Substitutions in an antibody against a DUF4783 protein

The target was a DUF4783 domain-containing protein from Puia dinghuensis, or possibly one domain of it: MVVLTVSFVLVSLRPPLYTVDEITNAIRVGNATELSRYLDSRVDISLPEKTDTYSKIQAEMIIRDFFATNGVQNFLIKHRSSNGGGTEFCVGVLQTRNGDYRTTLFVKQKGDRQLLQELRFQTQ

The starting binder was an antibody Fv, with each chain numbered sequentially: VH: QVQLVQSGAEVKKPGSSVKVSCKASGYTSRLNYFNWVRQAPGQGLEWIGQIDIEDGETNYNAKFQGRVTITVDKSTTTAYMELSSLRSEDTAVYFCAGHIKFGKFIKDSYWGQGTTVTVSS VL: DIQMTQSPSSLSASVGDRVTITCKASQDIGSYLAWYQQKPGKAPKFLIYYAVVLYWGVPDRFSGSGSGTDFTLTISSLQPEDFATYFCQQSYSSPYTFGQGTKLEIK

Backbone model:
């Protein structure tokens, strides 16, 4: 008797985990690759010394370099709010080997997805 | 980063008009609005109006209704504010401010250096 | 029109003091409030937005709180560069009015 098992990848219809949760989890562990899944096609990044707009690919590279250079250890959420229409933002503290950064992220609804529009990192 | 540079000081007689310019430079593609704000000597800040850079829609403080016109040149990212029928109480420093909004709130606000307008007989 | 009323109009304080400035809106504006710092002869600087979020580049001795009609700006330990006039502005509905200002002077 041959038992055939069919495995389906179920697309859950459960309410999405808040995209902010997915983003903050990626930041907390310093995972730029995972974070990149939520980047918009153009993303504003503010580092302590410069602010610019980047393509999704460039933004991932910049964030990866920033996380690696600083040695990400943790991310603590201080404030988070929904602004209606899928617009959300979060303020927290990125703890690194090189010190803490006040971190702000802005998320906006685009079609069926929420995407990260901007990240700000500031020394404290 | 956005920098706003305004036109120079003006001395005007009552009943005349003044037109102040405000040129934005740097990372200007994300600016949503130009706002005009004035400050009389020793006084607070007074909002005059704003213009949506994308569609040119204006919104004015009713106090200035009929006397103010705000325009924008999208190709140079330059805003203009014209105030007519000037009175001595219009003597003030006139500021432009470039805003980037996220939803209904302002997340970035960049200010010009101000333009002194003096109205005297 | 939404009236924004700041208190106090002026205050004197020393370096290291904790300072609290309030801003009251004449109607519910949610969290659509910004704070600005202005030094004499200069344009205002963007300080706090959405009532509670520090703008990039602003030191964390500044904080904002409140929602609805009552808002507070706090400076936890004054520094010499903090002596300035502070303004709130509502962005909820036009005209986007400012408070009258709070002048913070060195004692």
């Amino acid at each position: 008797m041959v038992v055939l098992t069919v495995s389906f990848v179920l697309v859950s219809l459960r309410p999405p985990l808040y995209t902010v949760d997915e983003i903050t989890n990626a930041i907390r562990v310093g995972n730029a690759t995972e974070l990149s899944r939520y980047l918009d096609s153009r993303v504003d990044i503010s580092l302590p010394e410069k602010t610019d707009t980047y393509s999704k690919i460039q933004a991932e590279m910049i964030i990866r370099d920033f996380f690696a250079t600083n040695g990400v250890q943790n991310f603590l959420i201080k404030h988070r709010s929904s602004n209606g229409g899928g617009t959300e933002f979060c303020v927290g503290v990125l703890q690194t080997r090189n010190g803490d950064y006040r971190t702000t992220l802005f998320v906006k609804q685009k079609g069926d997805r929420q995407l990260l529009q901007e990240l700000r990192f500031q020394t404290q | 980063q956005v920098q706003l540079v305004q036109s120079g000081a003006e001395v005007k007689k009552p009943g005349s008009s003044v037109k102040v310019s405000c040129k934005a430079s740097g990372y200007t593609s994300r600016l949503n609005y130009f706002n005009w704000v004035r400050q009389a000597p020793g006084q607070g800040l007074e909002w005059i109006g704003q213009i949506d850079i994308e569609d040119g829609e204006t919104n004015y403080n009713a106090k200035f209704q009929g006397r103010v016109t705000i325009t924008v040149d999208k190709s140079t990212t330059t805003a203009y504010m014209e105030l007519s029928s000037l009175r001595s109480e219009d003597t003030a420093v006139y500021f432009c401010a470039g805003h980037i909004k996220f939803g209904k709130f302002i997340k970035d606000s960049y200010w010009g250096q101000g333009t002194t307008v003096t109205v005297s007989s | 029109d939404i009236q924004m009323t700041q208190s106090p109009s002026s205050l004197s304080a020393s370096v290291g003091d904790r300072v609290t400035i309030t801003c009251k809106a004449s109607q519910d504006i949610g969290s659509y409030l910004a704070w600005y710092q202005q030094k004499p002869g200069k344009a205002p600087k963007f300080l706090i937005y959405y009532a509670v979020v520090l703008y990039w580049g602003v030191p964390d001795r500044f904080s904002g709180s409140g929602s609805g009609t009552d808002f507070t700006l706090t400076i936890s330990s004054l520094q010499p560069e903090d002596f300035a006039t502070y303004f709130c502005q509502q962005s909820y509905s036009s005209p986007y009015t400012f408070g009258q200002g709070t002048k913070l002077e060195i004692k």

The site lay mostly on target strands, where F89, V91 and F106 offered hydrophobic surface alongside charged D44, E118 and R120. Heavy CDR-H3 and light CDR-L2 supplied most contacts, helped by heavy CDR-H1 and the light framework. All structures and binding changes here were computational predictions, and none was confirmed by measurement.

The first candidate, Y to L at light position 55, scored far below the starting design. This CDR-L2 tyrosine had only grazed target R102, R120 and Q122, yet leucine left no reliable pose. Such faint contacts did not explain the drop.

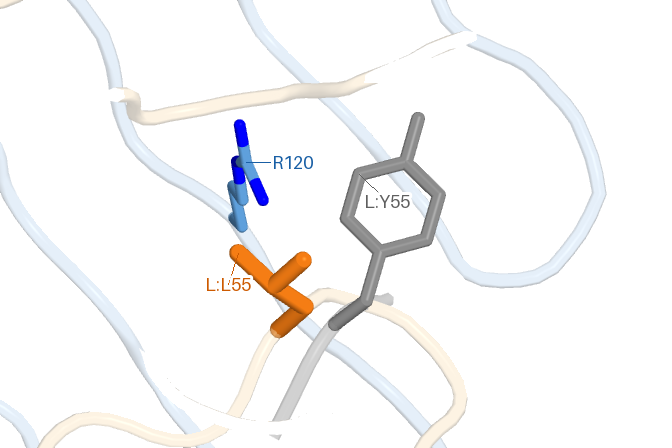
Light Y to L at position 55 with target R120; close-ups show old side chains gray, new ones orange and target residues blue. Each close-up shows one of several predicted models, with close polar atoms joined by dashes; the discussion ignores those that don't recur across predictions.

G to L at heavy position 103, in CDR-H3, scored above the starting design. Glycine had made no steady contact, whereas leucine packed against target S81, N83 and T87, probably covering surface that glycine could not reach. Heavy F102 and light Y49 also gained target F89, and light Y55 gained a backbone hydrogen bond to target Q122, although light residues 56 to 58 lost contacts. This became the best design so far.

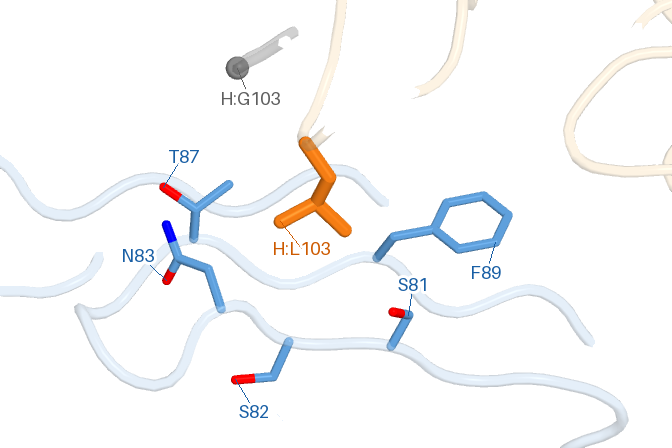
Heavy G to L at position 103 with target S81, N83, T87 and F89.

The next candidate combined L to G at heavy position 103 with I to V at light position 29 and Y to E at light position 55. It scored far below the best design so far. Glycine gave up the leucine's packing, and position 29 made no steady contact either way. Glutamate formed a salt bridge with target R120, but heavy K107 lost its backbone hydrogen bond to that residue. The blame could not be assigned to one substitution.

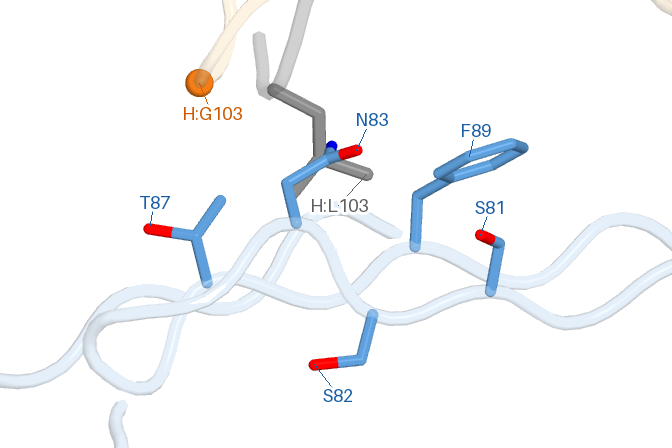
Heavy L to G at position 103 with target S81, N83, T87 and F89.

With I to V at heavy position 100, the design scored about level with the best so far, and the substitution was not kept. Neither residue touched the target steadily, so trimming one carbon from this CDR-H3 side chain probably mattered little.

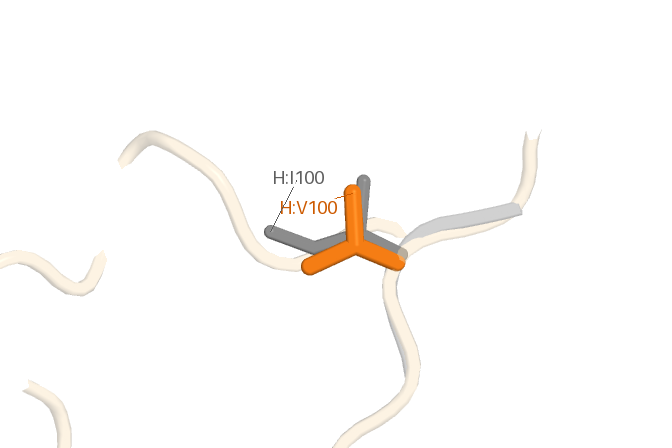
Heavy I to V at position 100, with no target residue close enough to draw.

Y to N at heavy position 27, in CDR-H1, made no appreciable difference and was set aside. Tyrosine had hydrogen-bonded to target D52, and asparagine bonded to T53 instead. One polar contact replaced another, suggesting that the ring was dispensable.

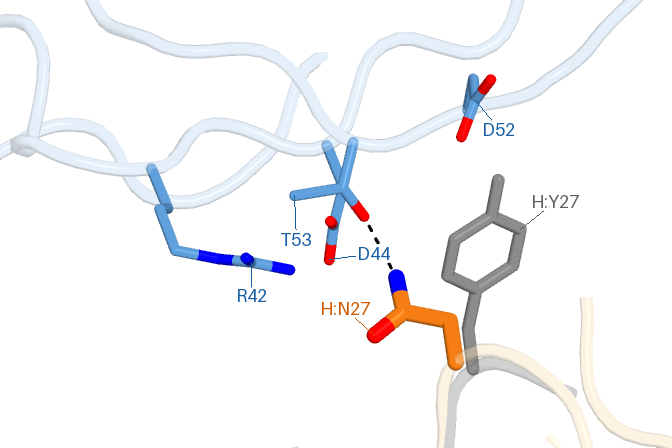
Heavy Y to N at position 27 with target D44, D52 and T53.

K to P at heavy position 101, L to G at heavy position 103 and Y to H at light position 55 together scored far below the best design so far. Position 101 had no steady contact before or after, though proline can constrain a loop. Glycine only brushed target N83, and histidine lacked the tyrosine's backbone bond to target Q122. Any of these could have contributed.

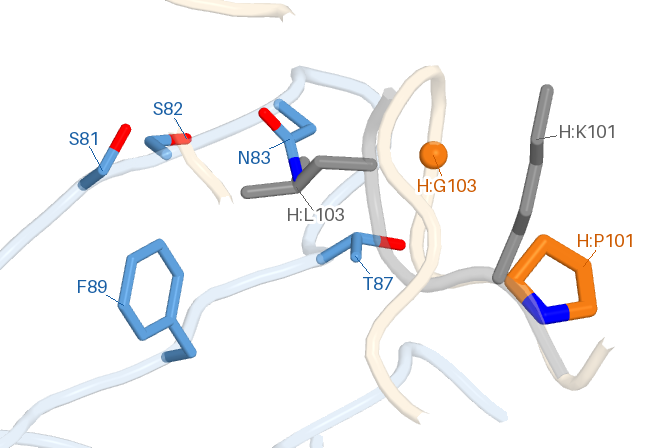
Heavy K to P at position 101 and L to G at position 103 with target S81, N83 and T87.

Y to D at light position 49 scored far below the best so far. This framework tyrosine had lain against target F89 and F106 while hydrogen-bonding to R120. Aspartate yielded no dependable pose, plausibly because a short, charged side chain could not cover two phenylalanines and would be costly to bury beside them.

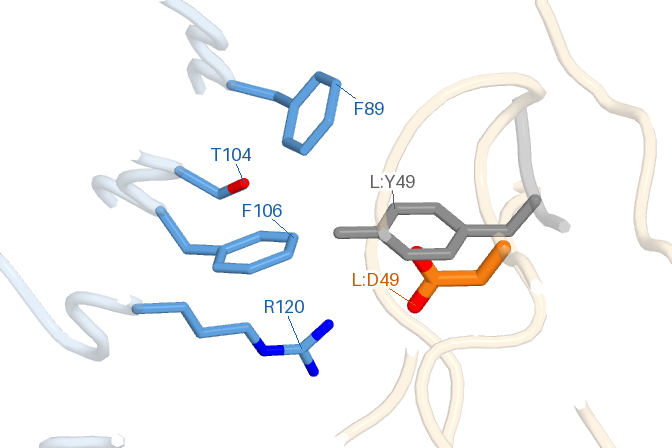
Light Y to D at position 49 with target F89, F106 and R120.

Another candidate carried V to S at light position 52 and scored far below the best design so far. The CDR-L2 valine had packed against target H79, and with serine the complex could not be placed confidently. A smaller, polar side chain may have lost useful nonpolar contact with the histidine ring.

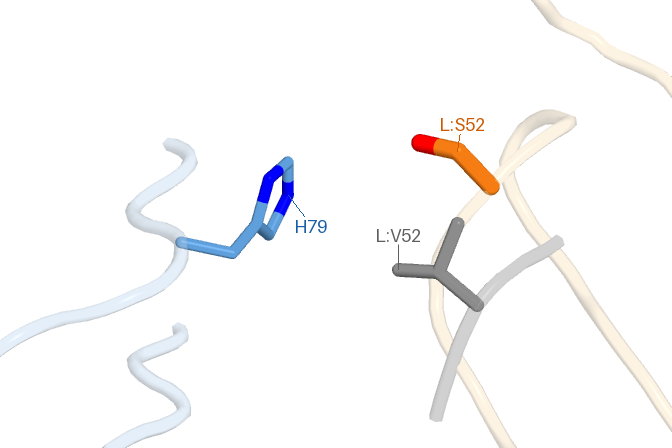
Light V to S at position 52 with target H79.

Combining H to E at heavy position 99, L to G at heavy position 103 and Y to H at light position 55 put the design far below the best so far. Neither residue at 99 contacted the target steadily. The leucine's packing and the tyrosine's backbone bond disappeared again, as did the bond from heavy K107 to target R120. The glutamate's own effect remained unknown.

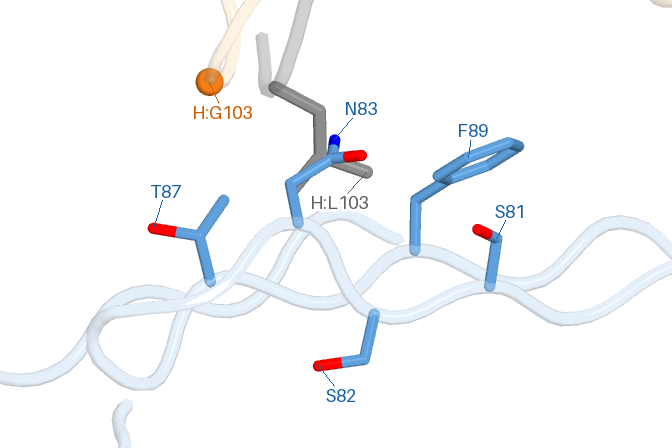
Heavy L to G at position 103 with target S81, N83 and T87.

A candidate with F to R at heavy position 105, V to L at light position 53 and Y to W at light position 55 scored far below the best so far. It adopted a different pose. In CDR-H3, arginine kept target F106 but lost F89, gaining a hydrogen bond to Q117 and a salt bridge to E118 while approaching the like-charged K108. Leucine retained target F89 and exchanged V91 for F106, and tryptophan only skimmed R120. The new polar contacts apparently did not compensate for the rearrangement.

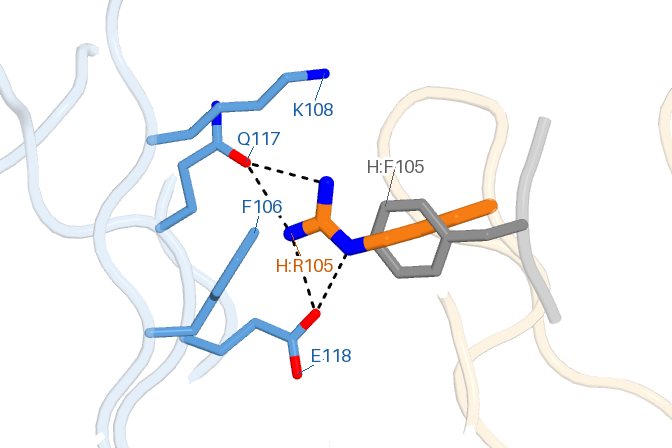
Heavy F to R at position 105 with target F106, K108, Q117 and E118, the old binder laid onto the new pose.

On its own, Y to E at light position 55 scored far below the best design so far. No reliable pose emerged, so the salt bridge seen earlier could not be confirmed. Tyrosine's bond to target Q122 involved backbone, which hardly explained why both leucine and glutamate fared so poorly. Its side chain may have supported the local structure.

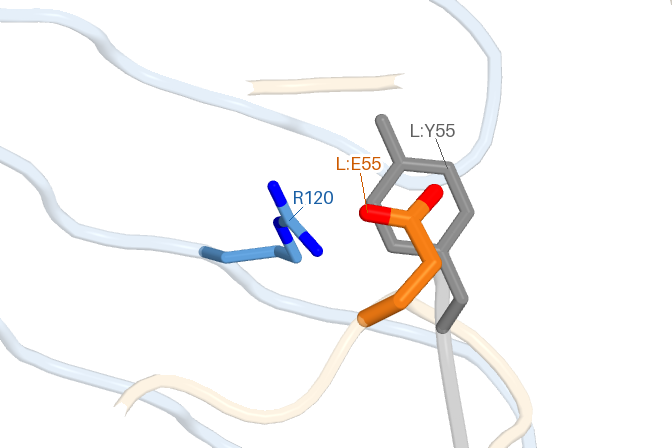
Light Y to E at position 55 with target R120.

F to Y at heavy position 102, joined by Y to Q at light position 49 and Y to V at light position 50, scored far below the best so far. All three original rings had touched target F89, with heavy F102 also reaching T87, E88, F106 and K108, and light Y50 reaching S81. The pose became uncertain. Removing two rings and adding a hydroxyl to the third probably disrupted this cluster, though the effects were not separated.

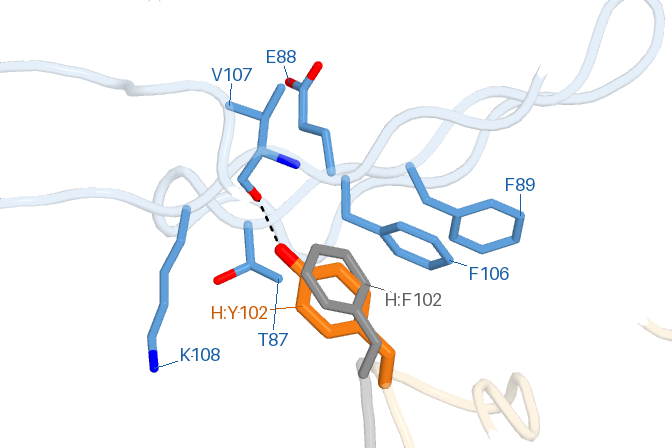
Heavy F to Y at position 102 with target T87, E88, F89, F106 and K108.

D to Y at heavy position 108 left the design far below the best so far. This CDR-H3 aspartate had formed a salt bridge with target R120, despite lying near the like-charged E118. Tyrosine removed the charge and added bulk, and no trustworthy pose remained.

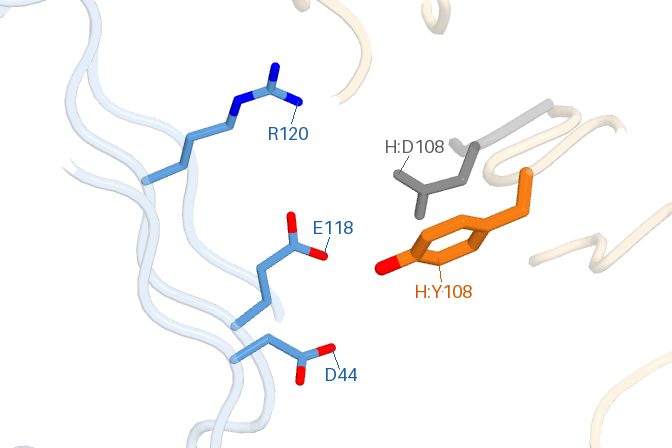
Heavy D to Y at position 108 with target E118 and R120.

Y to L at light position 49 scored below the best design so far. Leucine still packed against target F89 but lost F106 and the hydrogen bond to R120. Heavy K107 and light Y55 also lost backbone bonds. The drop was milder than with aspartate, suggesting that a hydrophobic side chain did part of tyrosine's job.

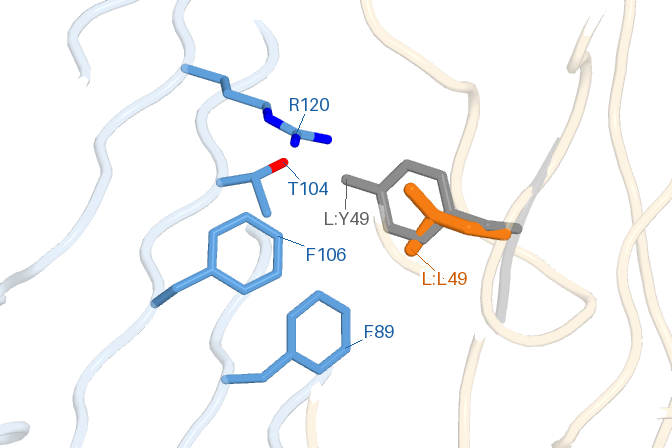
Light Y to L at position 49 with target F89, F106 and R120.

With D to M at heavy position 108, the candidate scored far below the best so far. Methionine is more flexible than tyrosine, yet it too gave no reliable pose. Both lacked the charge to pair with target R120, which pointed to the salt bridge as the important feature.

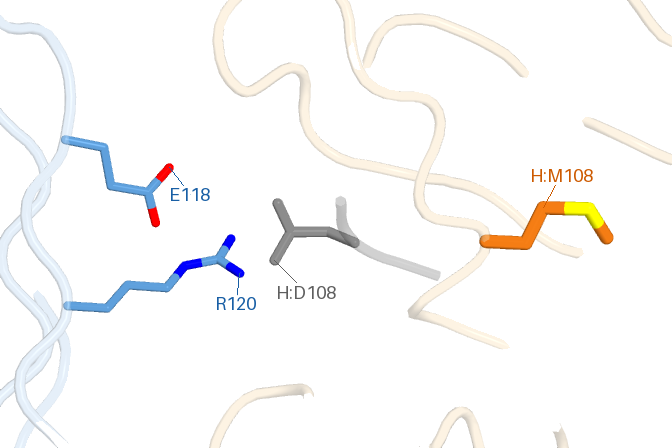
Heavy D to M at position 108 with target E118 and R120, the variant laid onto the earlier design's pose.

Y to N at heavy position 27, S to N at light position 31 and W to V at light position 56 together scored above the best design so far, and all three were kept. Heavy N27 again bonded to target T53, while light position 31, in CDR-L1, stayed without steady contact. In CDR-L2, tryptophan had packed on target S46 and bonded to the L47 backbone. Valine packed against R120 and Q122 instead, and light L54 gained a backbone bond to Q122. The smaller side chain may have let the loop settle closer, but it was never tested alone.

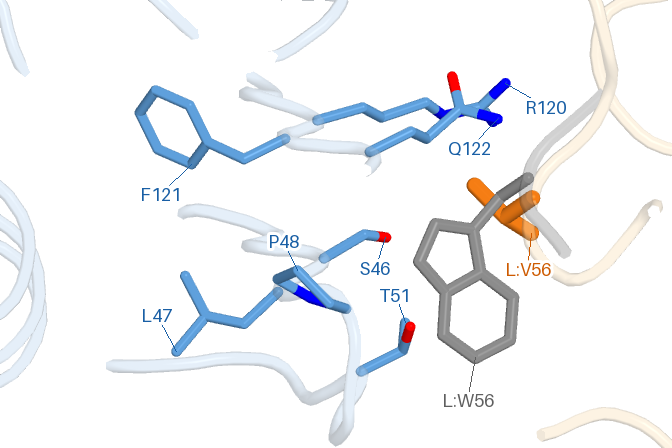
Light W to V at position 56 with target S46, L47, R120 and Q122.

That candidate was the overall best. It carried heavy N27 and L103 and light N31 and V56, had a confidently modelled interface, and scored far above the starting design: VH: QVQLVQSGAEVKKPGSSVKVSCKASGNTSRLNYFNWVRQAPGQGLEWIGQIDIEDGETNYNAKFQGRVTITVDKSTTTAYMELSSLRSEDTAVYFCAGHIKFLKFIKDSYWGQGTTVTVSS VL: DIQMTQSPSSLSASVGDRVTITCKASQDIGNYLAWYQQKPGKAPKFLIYYAVVLYVGVPDRFSGSGSGTDFTLTISSLQPEDFATYFCQQSYSSPYTFGQGTKLEIK

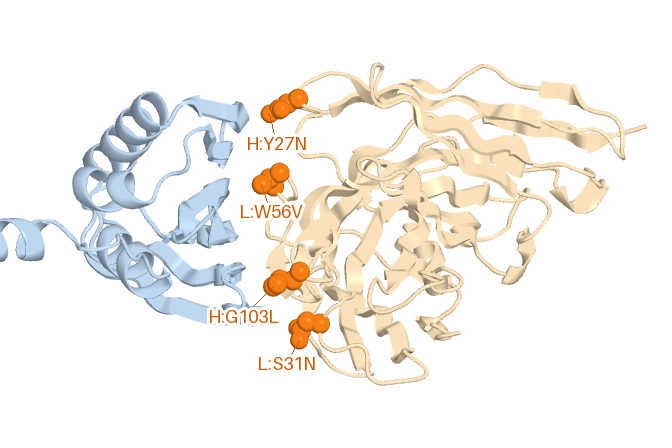
The final complex, with the target pale blue, the binder pale orange and side chains that differ from the start as orange spheres.

The predictions favored aromatic cover for target F89 and F106, supplied by heavy F102 and F105 and light Y49 and Y50, with the clearest evidence for tyrosine at light 49. They also favored leucine over glycine at heavy 103 against target S81, N83 and T87, valine at light 52 against target H79, and aspartate at heavy 108 to pair with target R120. Tyrosine was preferred at light 55 despite its sparse contacts. Heavy 27 and 100 tolerated smaller residues, and valine at light 56 was supported only in combination. The changes to avoid, by these predictions, were putting small polar or charged residues in place of hydrophobic contacts, neutralizing heavy D108 and replacing light Y55.